Biochemist: The target is the TrpR-related protein YerC/YecD from Gammaproteobacteria, possibly just one domain of it. Its site is a mostly helical surface, faced by two helices of a 78-residue minibinder.

Target sequence: MKSHHTTKQESLQHLLHAISLLKSTEEAAAFFTDLCTPAELEAMADRWQVVPLLRKGMPYRTIHDETGVSVTTITRVARCLSLGSGGYNLIYERQENT

Starting binder: LSEAEKARLRNILRSIIGVMEGLAEPYDATMPKLEAKAERGESEEEAEAREELARRHFKVWRALHALAQRIIRRIQAS

This is the structural model for those sequences.
């Protein structure tokens, strides 16, 4: 039997489905630690920590100075909050309503 | 607002954010080098220039971000 060739879109959907099966912070930590390099995790954590700070109206320079996150990263998070797919806003609002 | 006006506003918003990105990239490329020199020793004039660069960058970025937020609110209110 010849191996199945999975498209990049199908592989992404498999990953997204696996993520949707996570049920706790502990499961997420185990999964993402296996999935990612330490540098990839750090980059994702940097982006996420900026989301609530921008949503709460923290001054941009203060965000940069307090977090050490690059101004490029902060600007890209701002782009995602304004023109993105809505995922950051969705999860932020869910956390605020819990 | 009409769908055509919303589309125009989204294009303007895209342009503003593009300018913000264009400001951020050179800042991140330049400022670490200046900070490294500061750690090895910089004059008072060099320190003042470095802080002025940061002040001007963040002032412009803040103004562009505020304009972008006004456009976002206008799109969302319609």

How are the mutants judged?

Structural biologist: Each is compared with the incumbent, the best design so far. All structures and outcomes here are computed predictions, and none has been checked by experiment.

Biochemist: Take the binder replacement F to D at position 58, in helix 2. What happens?

Structural biologist: F58 rests against target Y60, R61, H64 and V71. The mutant underperforms in silico. It yields no reliable pose, so I can only infer that a small, charged side chain is a poor substitute for the ring.

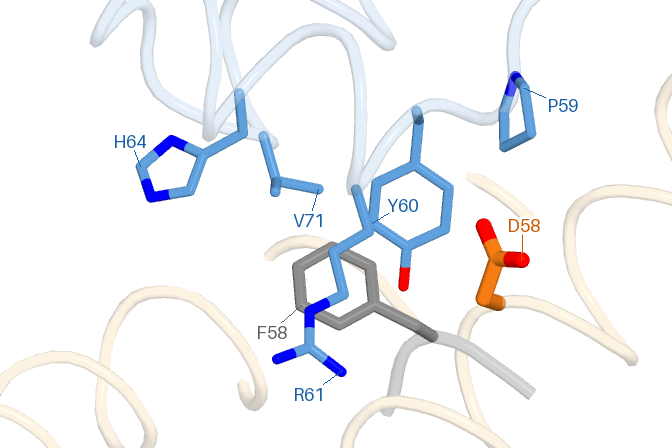
F to D at position 58, with the old side chain gray, the new one orange, and target P59, Y60, R61, H64 and V71 blue. Throughout, dashed lines are the polar contacts of just the one model drawn; the description keeps to bonds found in a majority of the models.

Biochemist: What about I to F at position 17, in helix 1?

Structural biologist: I17 touches target R79 and L83. This mutant outperforms the start in silico by a wide margin and becomes the incumbent. F17 keeps both partners and adds target A78 and S82, probably because the ring covers more of the helix surface. Elsewhere, binder H57 gains a hydrogen bond to target Y60.

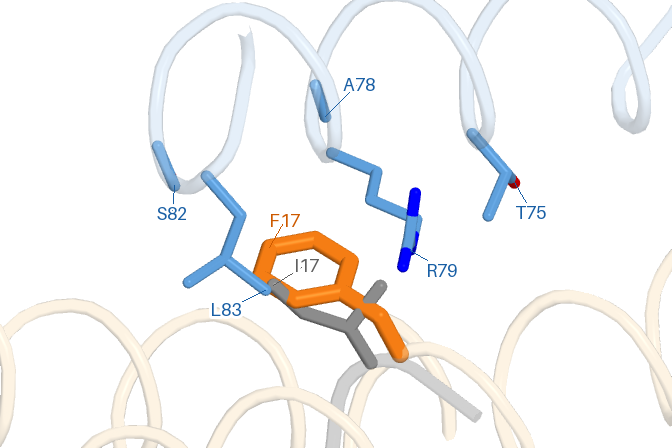
I to F at position 17, with target T75, A78, R79, S82 and L83.

Biochemist: And A to H at position 24?

Structural biologist: A24, in helix 1, sits against target V71 and T72. Histidine underperforms in silico. It adds hydrogen bonds to target T75 and the V71 backbone, but binder E25 loses its salt bridge to target R76, and binder D28 its contact with target S70. Accommodating the ring may disturb its neighbours.

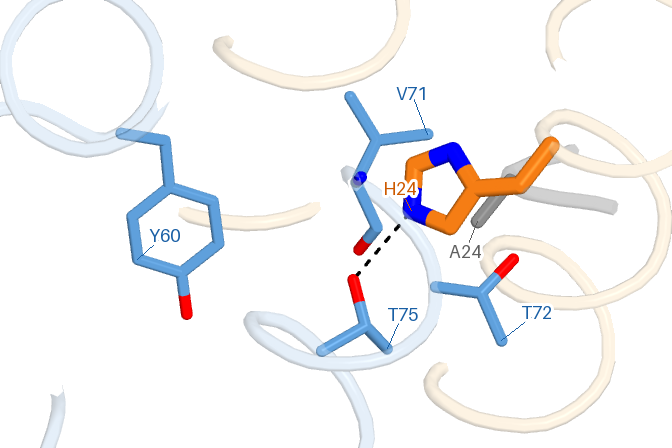
A to H at position 24, with target Y60, V71, T72 and T75.

Biochemist: How does F to I at position 58 fare?

Structural biologist: The incumbent's ring spans target Y60, R61, H64 and V71. In silico, the mutant underperforms badly. Isoleucine reaches only Y60 and R61, and the salt bridge from binder E51 to target R61 disappears. Being hydrophobic is apparently not enough here.

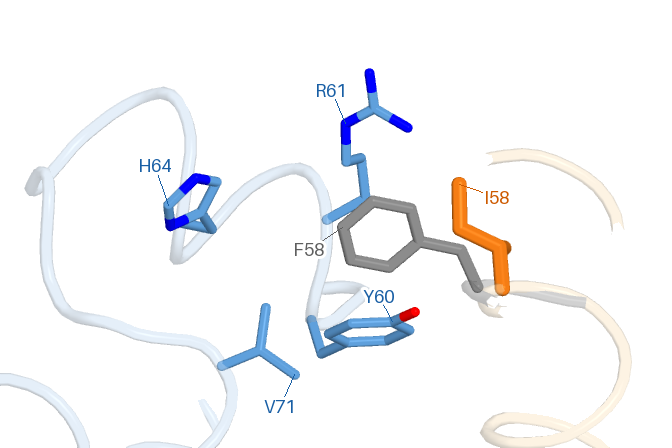
F to I at position 58, with target Y60, R61, H64 and V71.

Biochemist: What does R to D at position 62 do?

Structural biologist: R62, in helix 2, has no lasting contact with the target. The mutant outperforms the incumbent in silico, so D62 is carried forward with F17. Aspartate only grazes target Y60, while binder W61 gains packing against target T75. Negative charge may suit a region that includes target R61, though the contacts alone explain little.

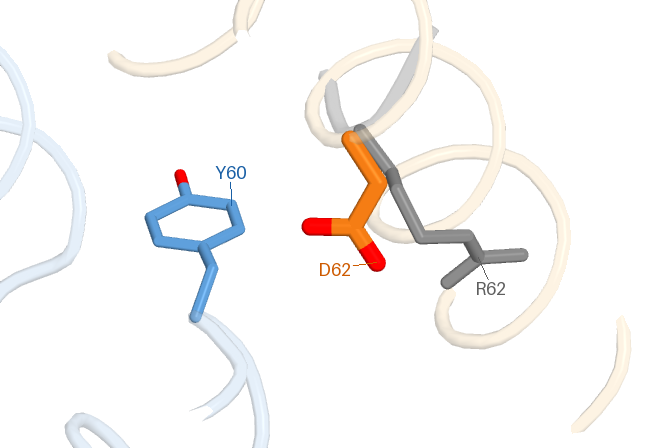
R to D at position 62, with target Y60.

Biochemist: And D to I at position 62?

Structural biologist: D62 has just that glancing contact with target Y60. Isoleucine underperforms in silico. It finds no stable partner, and target T75 trades packing with binder W61 for binder M20. This fits a preference for negative charge over the mere removal of arginine.

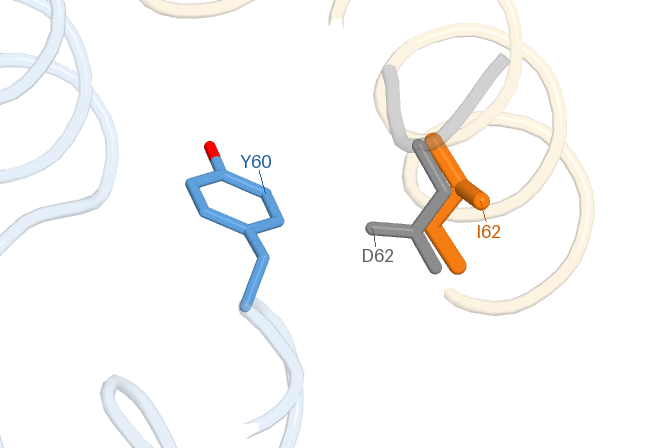
D to I at position 62, with target Y60.

Biochemist: What about A to V at position 24?

Structural biologist: Alanine meets target V71 and T72. The mutant comes out about level in silico, so A24 stays. Valine also reaches target T75, but binder D28 and W61 each lose a hydrogen bond. The extra packing may be offset by those losses.

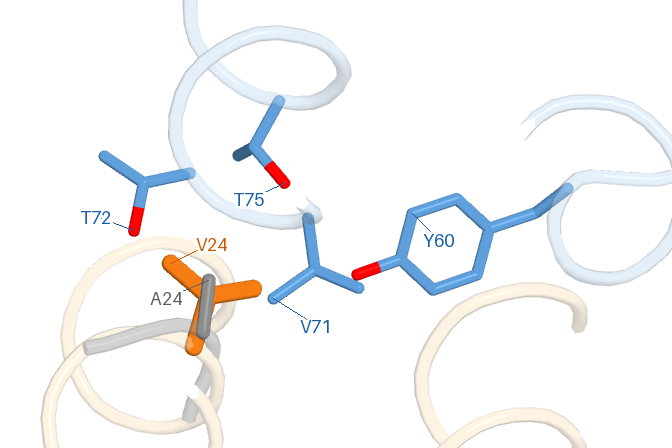
A to V at position 24, with target Y60, V71, T72 and T75.

Biochemist: How about H to Y at position 65, in helix 2?

Structural biologist: H65 only brushes target A78. In silico, the mutant roughly matches the incumbent and is not kept. Tyrosine settles more fully against A78, but that small contact seems to add little.

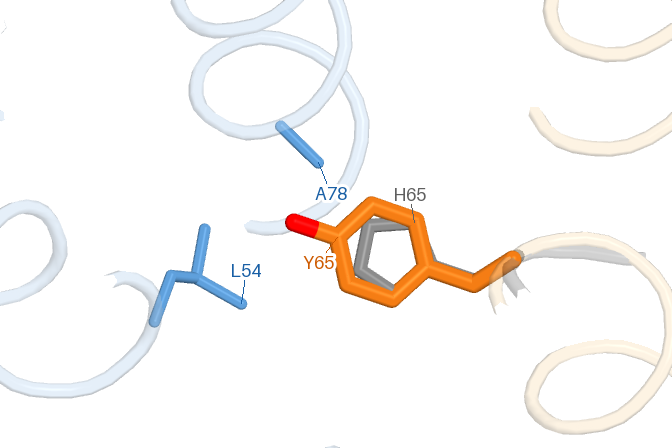
H to Y at position 65, with target L54 and A78.

Biochemist: And H to F at position 65?

Structural biologist: Again histidine starts in faint contact with target A78. The result is essentially a tie in silico, and H65 remains. Phenylalanine also just skims A78, while binder W61 loses its packing with target T75. This position appears to tolerate several kinds of ring.

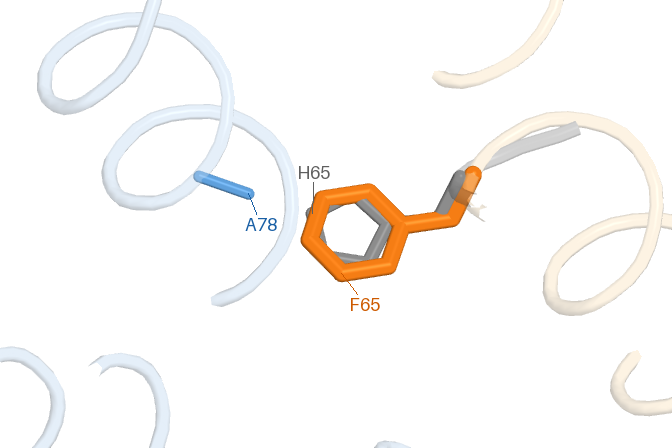
H to F at position 65, with target A78.

Biochemist: What comes of R to M at position 14, in helix 1?

Structural biologist: R14 lightly touches target R79 and L83. Performance in silico is about unchanged, so the incumbent stands. Methionine lies against L83, a reasonable hydrophobic pairing, but perhaps too peripheral to matter.

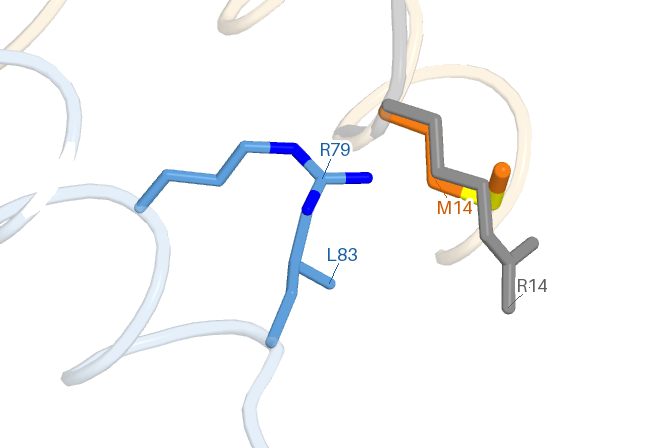
R to M at position 14, with target R79 and L83.

Biochemist: What about F to L at position 58?

Structural biologist: F58 still covers target Y60, R61, H64 and V71. Leucine underperforms heavily in silico. It retains only R61, and binder H57 and W61 both lose their hydrogen bonds to target Y60. A branched side chain probably cannot reproduce the ring's reach and flat face.

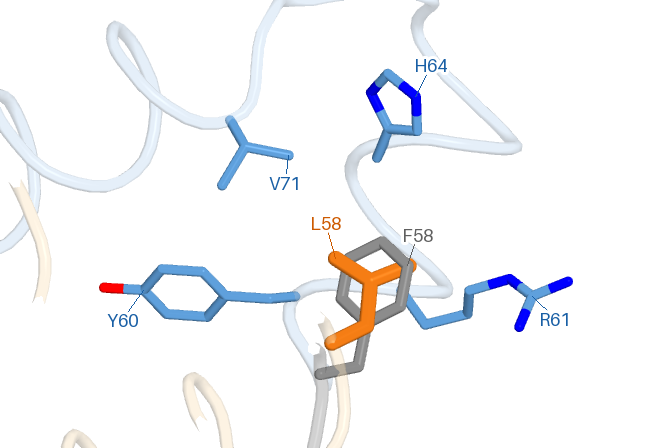
F to L at position 58, with target Y60, R61, H64 and V71.

Biochemist: And W to M at position 61 of the binder?

Structural biologist: W61, in helix 2, hydrogen-bonds to target Y60 and T75 and packs against both, plus A78. The mutant outperforms in silico, giving an incumbent with F17, M61 and D62. Methionine itself touches only Y60, but binder M20 now meets target Y60 and T75, and binder D62 meets target P59. A slimmer, flexible side chain may let its neighbours settle closer, outweighing the lost hydrogen bonds, including the one from binder H57.

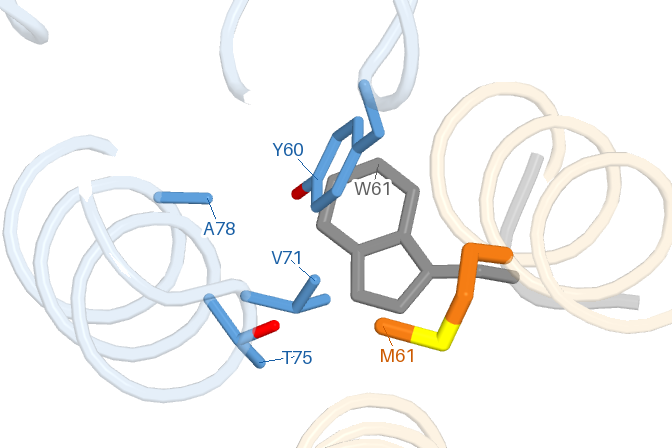
W to M at position 61, with target Y60, V71, T75 and A78.

Biochemist: How does D to L at position 28 fare?

Structural biologist: D28, in helix 1, touches target S70 and V71, and hydrogen-bonds to the V71 and T72 backbone and the T72 side chain. In silico, the replacement underperforms. Leucine contacts S70 and T72 without those bonds, and binder Y27 loses target V71. This spot, where a target helix begins, probably needs an acceptor for its exposed backbone NH groups.

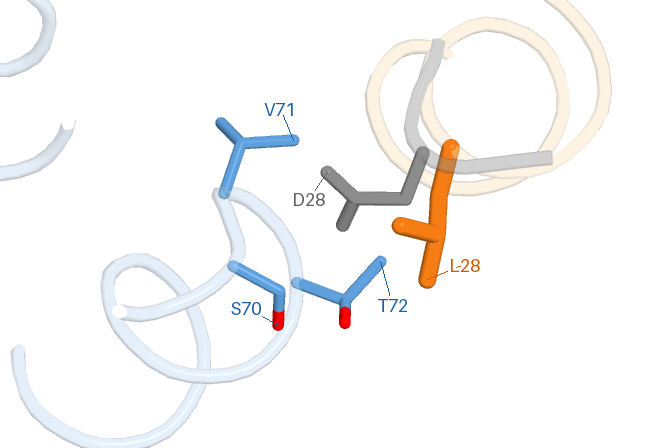
D to L at position 28, with target S70, V71 and T72.

Biochemist: What does G to P at position 18 do?

Structural biologist: G18, in helix 1, scarcely reaches target R79. The mutant is on a par with the incumbent in silico and is not retained. Proline's contact is just as faint, while binder F17 picks up target L83 and binder E21 picks up target T75. Proline often strains a helix, and these contacts do not clearly explain why it is tolerated.

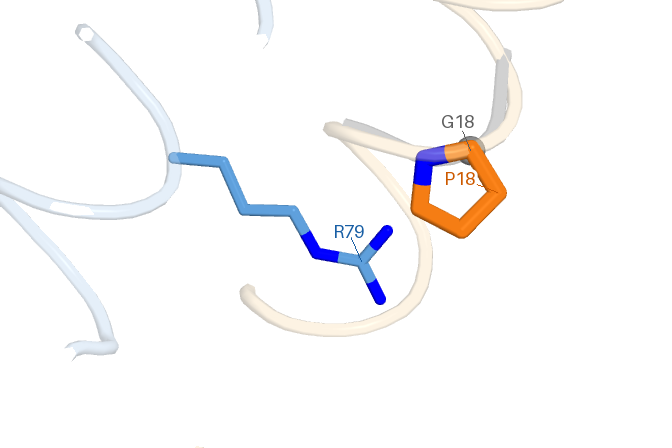
G to P at position 18, with target R79.

Biochemist: What about F to I at position 58, now alongside M61 and D62?

Structural biologist: Phenylalanine has the same target partners, Y60, R61, H64 and V71. The mutant again underperforms by a large margin in silico. Isoleucine keeps only R61, and target V71 loses its contact with binder Y27 and its backbone hydrogen bond to binder D28. The need for the ring seems to persist in this setting.

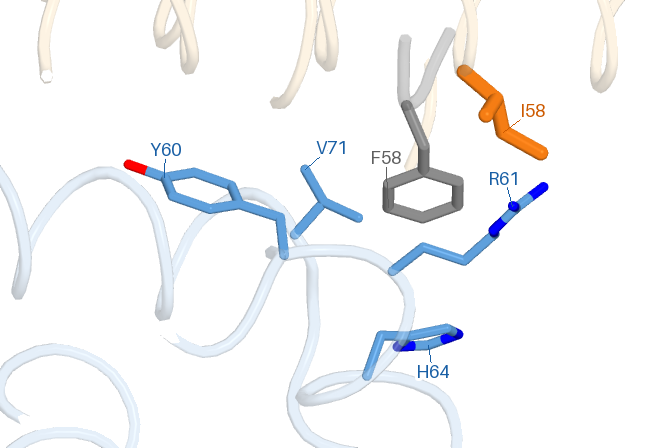
F to I at position 58, with target Y60, R61, H64 and V71.

Biochemist: And F to T at position 17?

Structural biologist: In this incumbent, F17 lies across target A78, R79 and S82. Threonine underperforms in silico. It touches only R79, and binder M20 loses target T75. Together with the isoleucine comparison, this suggests that the patch rewards a broad hydrophobic side chain.

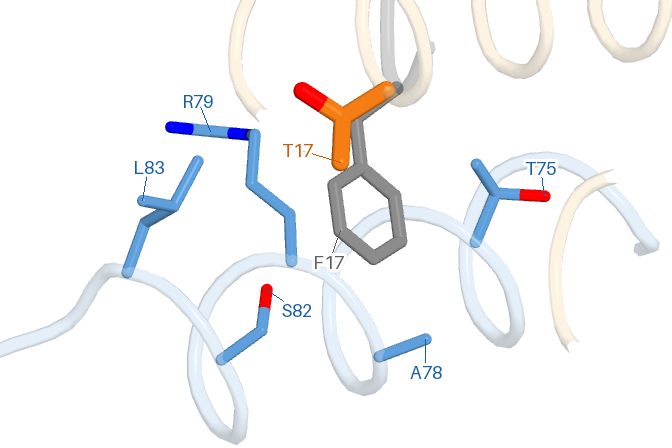
F to T at position 17, with target T75, A78, R79, S82 and L83.

Biochemist: How about F to Q at position 58?

Structural biologist: The ring being replaced contacts target Y60, R61, H64 and V71. In silico, this mutant underperforms severely. Glutamine holds only R61, which loses its salt bridge to binder E51. A flexible polar chain, like the aliphatic ones, presumably lacks the shape to span this surface.

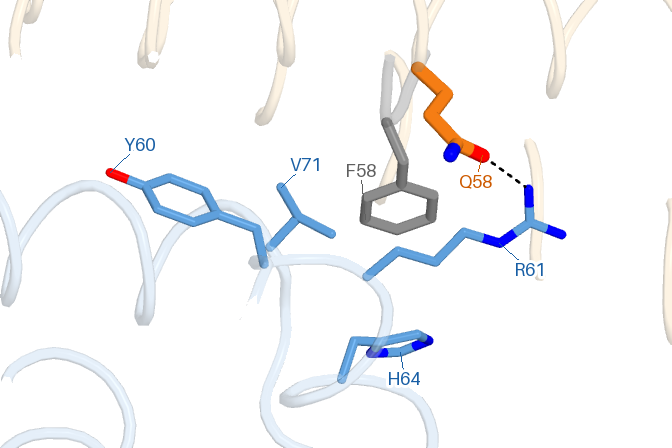
F to Q at position 58, with target Y60, R61, H64 and V71.

Biochemist: Which design ranks highest overall?

Structural biologist: The one combining I to F at position 17, W to M at position 61 and R to D at position 62. It far outperforms the start in silico, and its interface is predicted with confidence.

Its sequence: LSEAEKARLRNILRSIFGVMEGLAEPYDATMPKLEAKAERGESEEEAEAREELARRHFKVMDALHALAQRIIRRIQAS

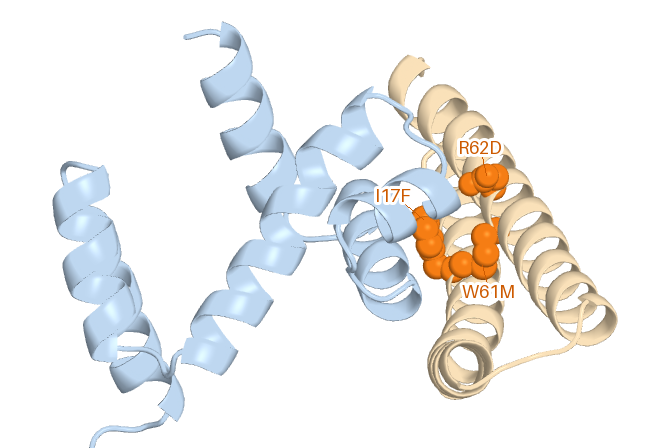
The whole final complex, with the target pale blue, the binder pale orange, and side chains that differ from the start as orange spheres.

Biochemist: So what does this target want from a binder?

Structural biologist: The predictions favor two aromatic anchors: F58 against target Y60, R61, H64 and V71, and F17 across target A78, R79 and S82. They also favor aspartates that can accept hydrogen bonds from the target backbone. Binder D28 does so at target V71 and T72, and in the final model binder D62 does so at target Y60.

Between the anchors, they prefer methionine to tryptophan at position 61, with binder M20 sharing the packing, and a small residue, alanine or valine, at position 24. Binder E21, E25 and E51 form modelled salt bridges with target R79, R76 and R61 respectively, though no replacement tests them directly. Positions 14, 18 and 65 appear indifferent to the replacements tried.

Above all, the predictions argue against giving up the ring at position 58. They also disfavor a smaller side chain at 17, histidine at 24, and hydrophobic substitutes for the aspartates at 28 and 62. Extra contacts at a single position need not improve predicted binding, so each side chain is best judged together with its effect on its neighbours.